The target was Transcription regulator PadR C-terminal domain-containing protein, from bacteria.

Target sequence: MALSWQARPGIFQQQLERRRTFLQTELHREKETLRSILEEVGHAHHEAVWMVSLMIEQFRVELRWLGTLKRELPLRATARHPNYAPGQCL

Starting antibody Fv, numbered sequentially along each chain: VH: EVQLQQSGGELAKPGASVKMSCKSSGYSFLFALIHWAKQAAGAGLEWIGYILPVVSFTAYNAAFKGKATLAADKSSSTAYMAAAALTSEDSAVYYCARNVGERIEYWGQGTTLTVSS VL: DVLMTQAPLTLPVSLGDQASISCRSSQAIQNSKGITFLEWYLQKPGQSPALLIYKVSNRLSGVPDRFSGSGSGTDFTLKISRVEAEDLGVYYCFQMYKSPYTFGGGTKLEIK

A model of the two together, with the target as the first chain:
């Protein structure tokens, strides 16, 4: 409730960047976990590999989405500029 | 039955790049570890790395980091190895191989790379 | 890196002899459950490597029982009780526990 997109656009961008940094750290940790599992088990057809692989995919999906939002956020501010012909709504 | 069919031999000039393939059939590709190995003429085997296709997770022998790049196409059950900045020392037979359970049981027929001097 | 050292480099035999090939790892290659990830391969001339034995002593289906693997810790042995002509080629040990995975230097089994 402390935030409106018009009044505090920098706070939303900070929240996106904090989330992105957190997910990058978690993705790295999961990849290291996967390496450790593969060394211990000696193959990949194992429930622990399946579970960690799902987590990796979930982090990647959200990271891709946050990347999309990061690219689109400046376009929202630009779309209000009178010299632009905005092609999309927010 | 699992089979690994590798792409045909390559002739390249120094400094070029090549990309070779390894098509897997007969067993699950997503959760296979696809290994790659090099054997120069008259030499022993050297492990390059593996890829786990489901998440494209790779592990490399440090000697091949920056030289080899491993990839997988899940829709075609095909693994790839690309090699860049080729020199005559990269001339070798390259094998792909895959796990069944806790063992590397299946090997491709090899791809011969010749880098002209 | 785990160094795998094979001996001898060349093993001349007569057909029907017993052959023994040694492989030594520079460190243990055993996981927390006591599984040792050591494999033996034969590469015949002009062919791809073929798996003979996995996890020290398990023969792959179709491998003759004259092949046996043994060992523990860092010392491993492949034995062929009666060498046949089809057994000639280069034998490699291979550890698949610690990345980078590593082969031994090979042992060429040949006729005297």
């Amino acid at each position: 409730m402390a935030l409106s997109w018009q009044a505090r656009p920098g706070i939303f961008q900070q929240q996106l960047e904090r989330r992105r940094t957190f997910l990058q750290t978690e993705l790295h940790r999961e990849k290291e976990t996967l390496r450790s599992i593969l060394e211990e088990v000696g193959h990949a057809h194992h429930e622990a590999v399946w579970m960690v692989s799902l987590m990796i995919e979930q982090f990647r999906v959200e990271l891709r989405w946050l990347g999309t939002l990061k690219r689109e956020l400046p376009l929202r501010a630009t779309a209000r500029h009178p010299n632009y012909a905005p092609g999309q709504c927010l | 039955e699992v089979q690994l069919q590798q792409s045909g031999g390559e002739l390249a000039k120094p400094g070029a790049s090549v990309k070779m393939s390894c098509k897997s059939s007969g067993y699950s590709f997503l959760f296979a570890l696809i290994h790659w190995a090099k054997q120069a003429a008259g030499a022993g085997l050297e492990w390059i790395g593996y890829i786990l296709p489901v998440v494209s997770f790779t592990a490399y022998n440090a000697a091949f980091k920056g030289k080899a790049t491993l990839a997988a196409d899940k829709s075609s059950s095909t693994a790839y190895m690309a090699a860049a900045a080729l020199t005559s020392e990269d001339s070798a037979v390259y094998y792909c191989a895959r796990n069944v359970g806790e063992r590397i049981e299946y090997w491709g027929q090899g791809t011969t790379l010749t880098v002209s001097s | 890196d785990v160094l795998m050292t094979q001996a001898p480099l060349t093993l001349p035999v007569s057909l029907g002899d017993q052959a023994s090939i040694s492989c030594r790892s520079s460190q243990a290659i055993q996981n927390s459950k006591g599984i040792t990830f050591l494999e033996w391969y034969l590469q015949k001339p002009g062919q791809s490597p073929a798996l003979l034995i996995y996890k020290v002593s398990n023969r792959l289906s179709g491998v003759p029982d004259r092949f046996s693997g043994s060992g523990s810790g860092t010392d491993f042995t492949l034995k062929i009780s009666r060498v046949e002509a089809e057994d000639l080629g280069v034998y490699y040990c291979f550890q698949m526990y610690k990345s980078p995975y590593t082969f031994g230097g090979g042992t060429k089994l040949e006729i005297k």

All structures and binding outcomes here were computed predictions, not measurements.

## Round 1

Predicted binding by the variant with heavy p.Phe57Trp and light p.Ser99Lys trailed that of the parent, the starting design. Heavy Phe57, in CDR-H2, had rested against target Lys31, Leu34, Arg35 and Leu38, while light Ser99, in CDR-L3, had grazed target Glu39. The variant could not be placed reliably, so neither larger side chain could be singled out.

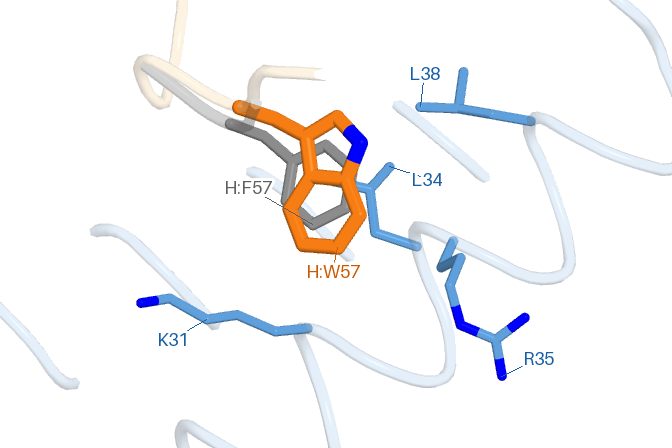
Heavy p.Phe57Trp with target Lys31, Leu34, Arg35 and Leu38, showing the old side chain in gray, the new in orange and the target's residues in blue. In every panel, a dashed line is a polar contact in that particular model; the discussion ignores those that don't recur across predictions.

## Round 2

The variant with heavy p.Gly101Asp and light p.Lys98Arg was a stronger predicted binder than the parent, and replaced it. Light Arg98 preserved the salt bridge to target Glu39, and heavy Asp101, in CDR-H3, only brushed target Gly42 and His43, as glycine had. Heavy Glu102 gained contact with target Gly42 and light Phe37 with target Glu40, while heavy Asn99 lost its hydrogen bond to the Gly42 backbone. Arginine's guanidinium pairs well with a carboxylate, but the credit could not be divided.

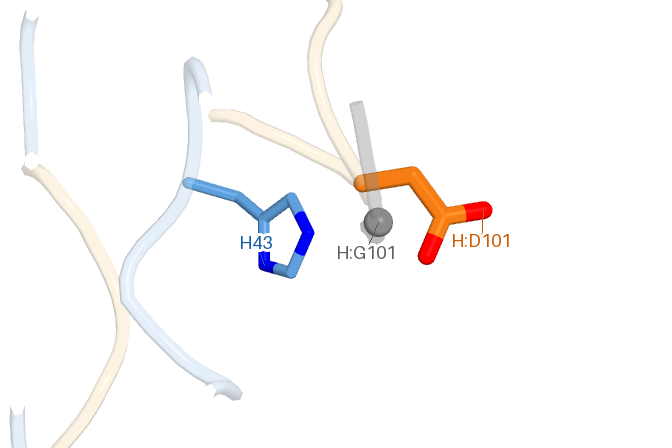
Heavy p.Gly101Asp beside target His43.

## Round 3

Against the parent, heavy p.Phe31Lys with heavy p.Asp101Gly likely lost heavily on binding. Heavy Phe31, in CDR-H1, had lain against target Ala44, His45 and Trp50, and the variant had no dependable placement. Lysine plausibly suited that largely nonpolar patch poorly, although the return to glycine at heavy 101 may have contributed.

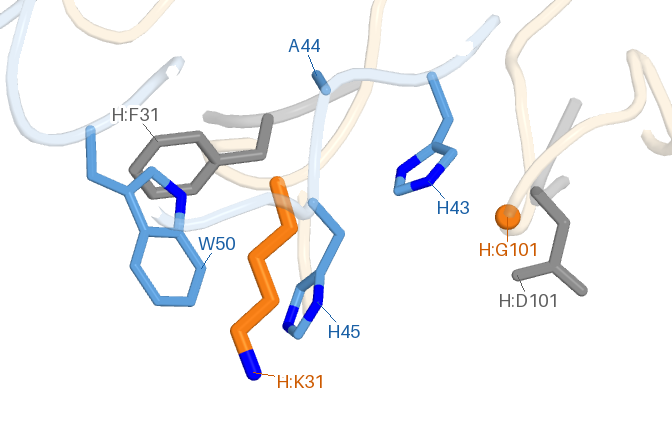
Heavy p.Phe31Lys and p.Asp101Gly with target His43, Ala44, His45 and Trp50.

## Round 4

With heavy p.Phe57Asp, predicted binding went down. Aspartate kept contact with target Leu34 but gave up Lys31, Arg35 and Leu38, forming no salt bridge with either basic residue. Elsewhere, heavy Ser28 gained a hydrogen bond to target His45, and light Phe37 left target Glu40. This single substitution suggested that covering the leucines and the aliphatic stems of lysine and arginine mattered more than offering an opposite charge.

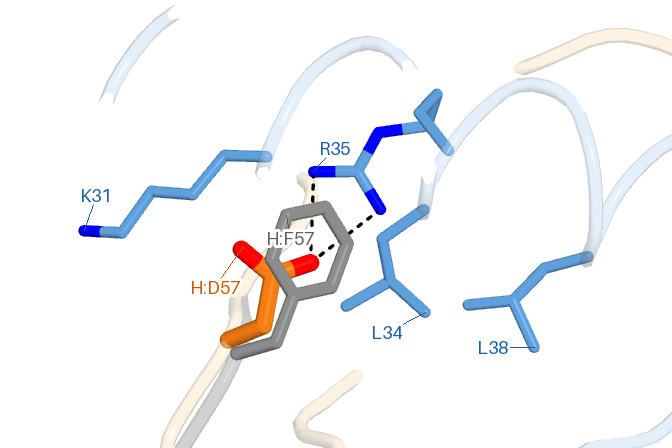
Heavy p.Phe57Asp with target Lys31, Leu34, Arg35 and Leu38.

## Round 5

Modelled binding by the variant with heavy p.Tyr50Ala and p.Phe57Ser fell far behind that of the parent. Both CDR-H2 rings had met target Leu38, and the variant's position was uncertain. Shrinking them together probably stripped that leucine of much of its hydrophobic cover.

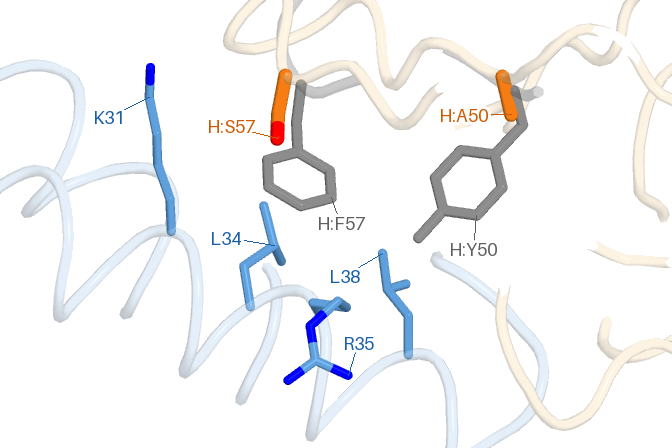
Heavy p.Phe57Ser and p.Tyr50Ala with target Lys31, Leu34, Arg35 and Leu38.

## Round 6

Set against the parent, the variant with heavy p.Leu52Trp and light p.Ser32Glu was a much weaker predicted binder. Heavy Leu52 had touched target Leu34 and Ala44, and light Ser32, in CDR-L1, had hydrogen-bonded to target Glu40 through side chain and backbone. No trustworthy complex emerged. Crowding by tryptophan and repulsion between the glutamates were both possible causes.

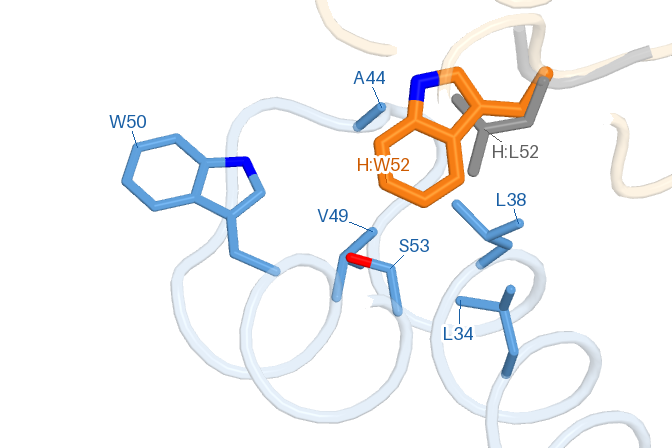
Heavy p.Leu52Trp with target Leu34, Leu38, Ala44, Val49, Trp50 and Ser53.

## Round 7

Heavy p.Ser28Gly with heavy p.Phe31Lys likely lost to the parent by a wide margin. Glycine dropped serine's marginal contact with target His45, while lysine retained His45 but lost Ala44 and Trp50. Heavy Leu33 replaced heavy Leu52 against target Ala44, and heavy Glu102 left target Gly42. As in round 3, the missing ring was the likelier cause, though it was not tested alone.

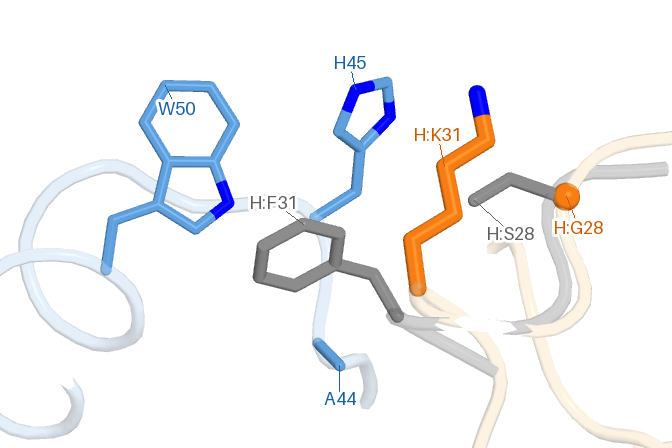
Heavy p.Phe31Lys and p.Ser28Gly with target Ala44, His45 and Trp50.

## Round 8

With heavy p.Glu102Gln, computed binding went up, and the variant became the parent. In CDR-H3, glutamate had leaned on target Gly42. Glutamine kept that contact, added His43 and hydrogen-bonded to the backbone of target Val41, although light Phe37 lost target Glu40. An amide can donate a hydrogen bond to a backbone carbonyl, which a carboxylate cannot, and this probably helped. Shedding a negative charge near target Glu39 and Glu40 may also have been favorable.

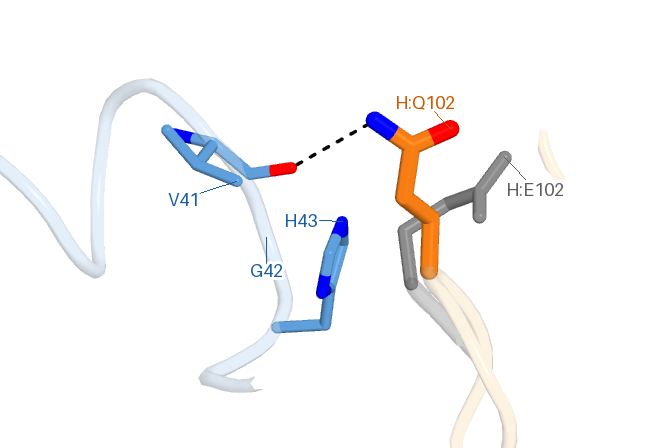
Heavy p.Glu102Gln with target Val41, Gly42 and His43.

## Round 9

Predicted binding by the heavy p.Val55Gln variant fell short of the parent's. Valine, in CDR-H2, had sat against target Ser53 and Glu57, its backbone hydrogen-bonded to Arg60. Glutamine kept that bond, reached Ile56 and added hydrogen bonds to Glu57, Arg60 and the Ser53 backbone. However, heavy Gln102 lost target His43, and light Tyr97 loosened from target Glu39. The new bonds perhaps failed to repay the cost of desolvating an amide and disturbing distant contacts.

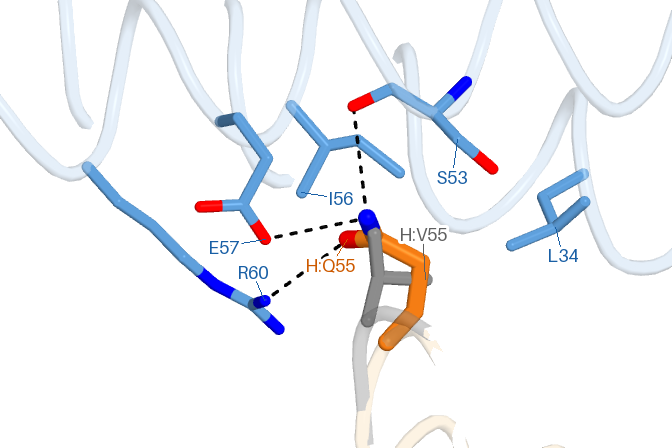
Heavy p.Val55Gln with target Leu34, Ser53, Ile56, Glu57 and Arg60.

## Round 10

The variant with heavy p.Val55Ile and light p.Ser99Thr was a stronger predicted binder than the parent, and both substitutions were carried forward. Isoleucine retained valine's contacts and extended to target Ile56. Threonine kept serine's backbone hydrogen bond to target Glu39, nestled against that residue and added side-chain hydrogen bonds to it and to target Arg35. Heavy Leu52 eased away from target Leu34 and Ala44, as did light Tyr97 from Glu39. Each substitution added just a methyl group, and either or both could have supplied the gain.

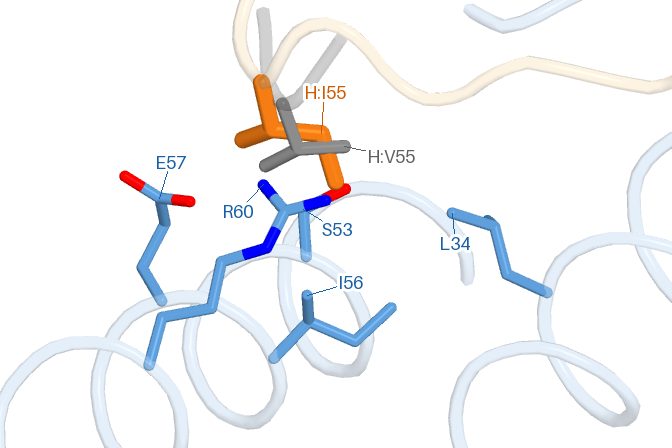
Heavy p.Val55Ile with target Leu34, Ser53, Ile56, Glu57 and Arg60.

## Round 11

Against the parent, light p.Phe37Leu with light p.Tyr97Asp likely lost on binding. Phe37, in CDR-L1, had lain on target Gly42, whereas leucine only skimmed Gly42 and Glu39. Aspartate, like the CDR-L3 tyrosine before it, hardly reached target Glu39. Glycine leaves backbone exposed for a flat ring to cover, so losing the ring may have hurt, as may placing an acid near Glu39.

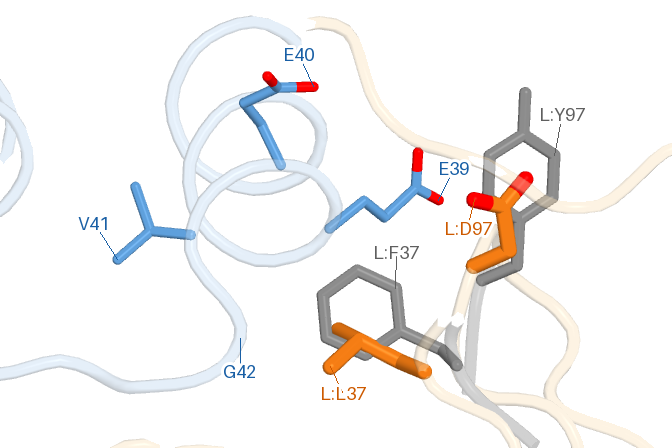
Light p.Phe37Leu and p.Tyr97Asp with target Glu39, Glu40, Val41 and Gly42.

## Round 12

With heavy p.Leu33Ile, predicted binding stayed about level, and the parent was retained. This CDR-H1 position exchanged contact with target Leu38 for contact with His43 and Ala44. The two hydrophobic isomers apparently made a roughly even trade.

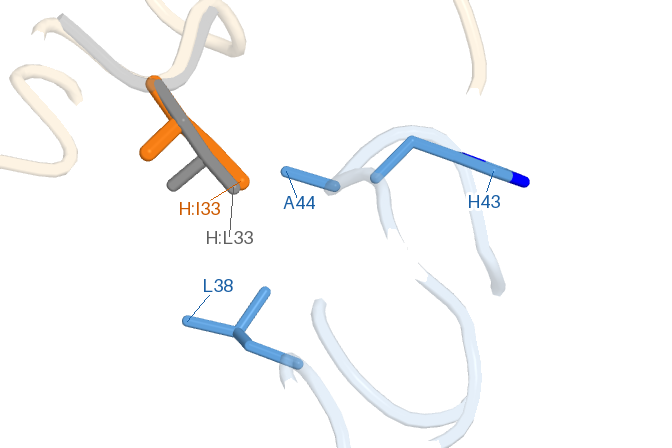
Heavy p.Leu33Ile with target Leu38, His43 and Ala44.

## Round 13

Computed binding by the variant with heavy p.Leu52Lys and light p.Ser32Lys lagged far behind that of the parent. Heavy Leu52 had loosely bordered target Leu34, Ala44, Val49 and Ser53, and light Ser32 had hydrogen-bonded to target Glu40. The variant could not be positioned with confidence. Together with round 6, this suggested that at least one of these sites disliked large side chains, although no variant separated them.

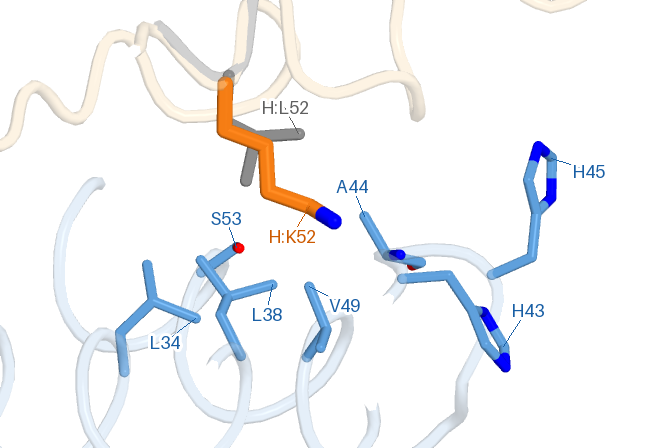
Heavy p.Leu52Lys, with the variant laid onto the parent's pose, among target Leu34, Leu38, His43, Ala44, His45, Val49 and Ser53.

## Round 14

The variant with heavy p.Ile55Leu and light p.Tyr97Leu was a weaker predicted binder than the parent. Heavy Leu55 reproduced isoleucine's contacts with target Ser53, Ile56, Glu57 and Arg60, and light Leu97 stayed at the fringe of target Glu39. The contacts did not explain the decline.

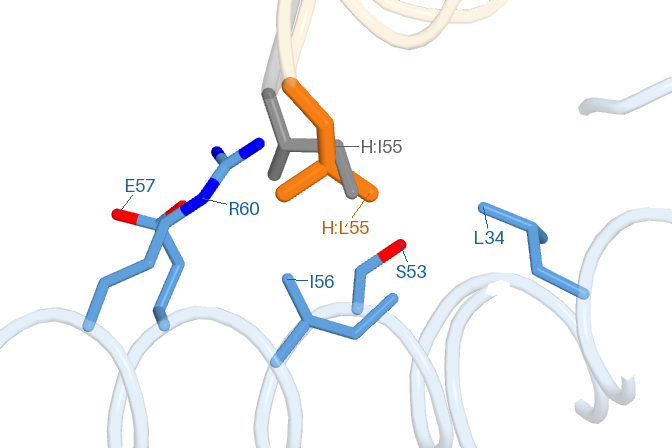
Heavy p.Ile55Leu with target Leu34, Ser53, Ile56, Glu57 and Arg60.

## Round 15

Against the parent, light p.Phe37Ile with light p.Tyr101Arg likely lost badly on binding. Isoleucine only grazed target Gly42. In CDR-L3, arginine brushed target Leu38 and Glu39 without forming a salt bridge, where tyrosine had brushed Glu39. Heavy Phe31 also lost target Ala44, and light Thr99 fitted less closely against Glu39. Removing either ring might have unsettled the wider interface.

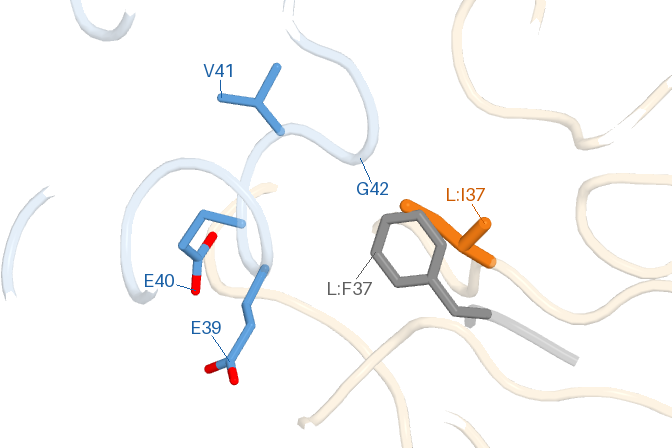
Light p.Phe37Ile with target Glu39, Glu40, Val41 and Gly42.

## Round 16

With light p.Phe37Ser and p.Tyr97Thr, modelled binding went down sharply. Serine made no lasting contact with the target, while threonine remained marginal at target Glu39. Leucine, isoleucine and now serine had all failed to cover target Gly42 as phenylalanine did. This pointed to the ring's importance, though each had come with another substitution.

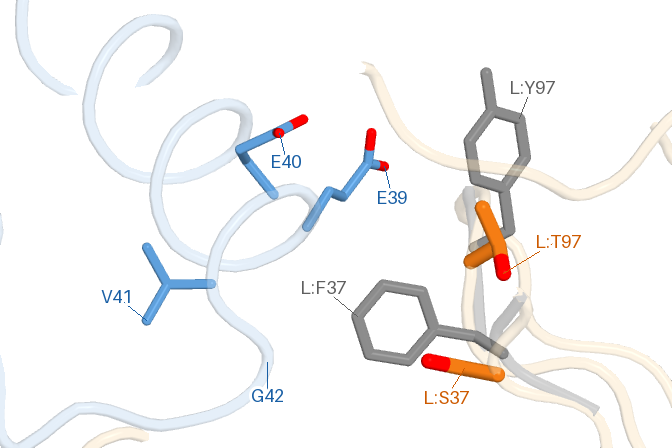
Light p.Phe37Ser and p.Tyr97Thr with target Glu39, Glu40, Val41 and Gly42.

## Round 17

Predicted binding by the variant with heavy p.Ile55Lys and p.Phe57Gln trailed far behind that of the parent. The original side chains had covered helical surfaces around target Ile56 and Leu34, respectively, and no credible arrangement was found without them. Polar replacements probably suited those surfaces poorly, consistent with rounds 4 and 9.

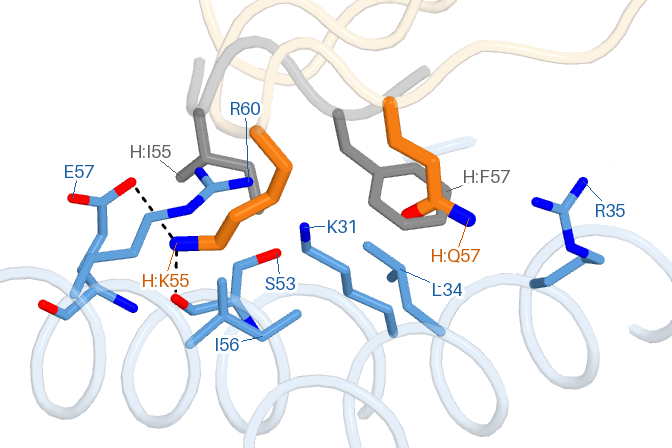
Heavy p.Ile55Lys and p.Phe57Gln with target Lys31, Leu34, Arg35, Ser53, Ile56, Glu57 and Arg60.

## Round 18

Set against the parent, the variant with heavy p.Phe31Lys and p.Phe57Met was a far weaker predicted binder. Lysine again held only target His45, and methionine kept target Leu34 and Arg35 but lost Lys31 and Leu38. New hydrogen bonds, from the heavy Thr58 backbone to target Arg35 and from heavy Asn99 to the target Gly42 backbone, apparently could not offset the reduced aromatic packing.

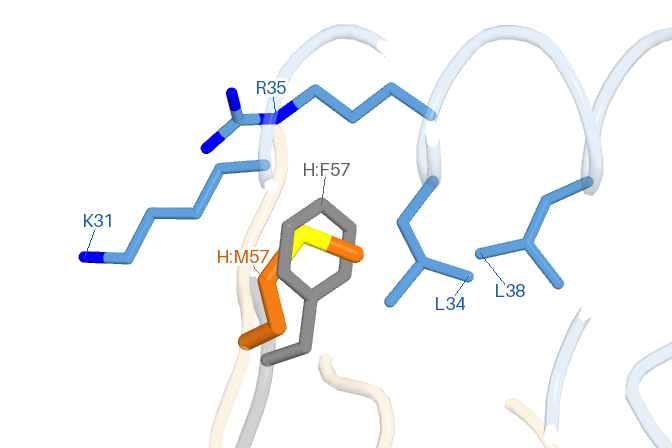
Heavy p.Phe57Met with target Lys31, Leu34, Arg35 and Leu38.

## The final design

The best design came from round 10 and was predicted to bind far better than the start, with a confidently modelled interface. It carried heavy p.Val55Ile, p.Gly101Asp and p.Glu102Gln, and light p.Lys98Arg and p.Ser99Thr.

Final sequence: VH: EVQLQQSGGELAKPGASVKMSCKSSGYSFLFALIHWAKQAAGAGLEWIGYILPVISFTAYNAAFKGKATLAADKSSSTAYMAAAALTSEDSAVYYCARNVDQRIEYWGQGTTLTVSS VL: DVLMTQAPLTLPVSLGDQASISCRSSQAIQNSKGITFLEWYLQKPGQSPALLIYKVSNRLSGVPDRFSGSGSGTDFTLKISRVEAEDLGVYYCFQMYRTPYTFGGGTKLEIK

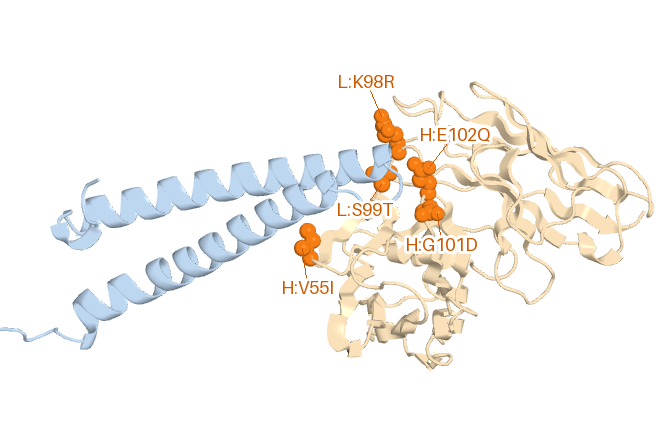
The whole final complex, with the target pale blue, the binder pale orange and side chains that differ from the start as orange spheres.

## What the target wanted

The predictions favored aromatic cover: phenylalanine at heavy 57 over target Lys31, Leu34, Arg35 and Leu38, at heavy 31 against target Ala44, His45 and Trp50, and at light 37 over target Gly42. Heavy Tyr50 and Leu33 added cover for target Leu38, with isoleucine tolerated at heavy 33. A β-branched hydrophobic residue at heavy 55 appeared to suit the surface near target Ile56.

Polar contacts were favored around target residues 39 to 42: light Arg98 and Thr99 at Glu39, light Asn31 and Ser32 at Glu40, and heavy Gln102 at the Val41 backbone. Only the glutamine's benefit was isolated.

The predictions argued against replacing the interface phenylalanines, putting polar side chains at heavy 55, or enlarging heavy 52 and light 32 together. Extra hydrogen bonds did not by themselves ensure better predicted binding.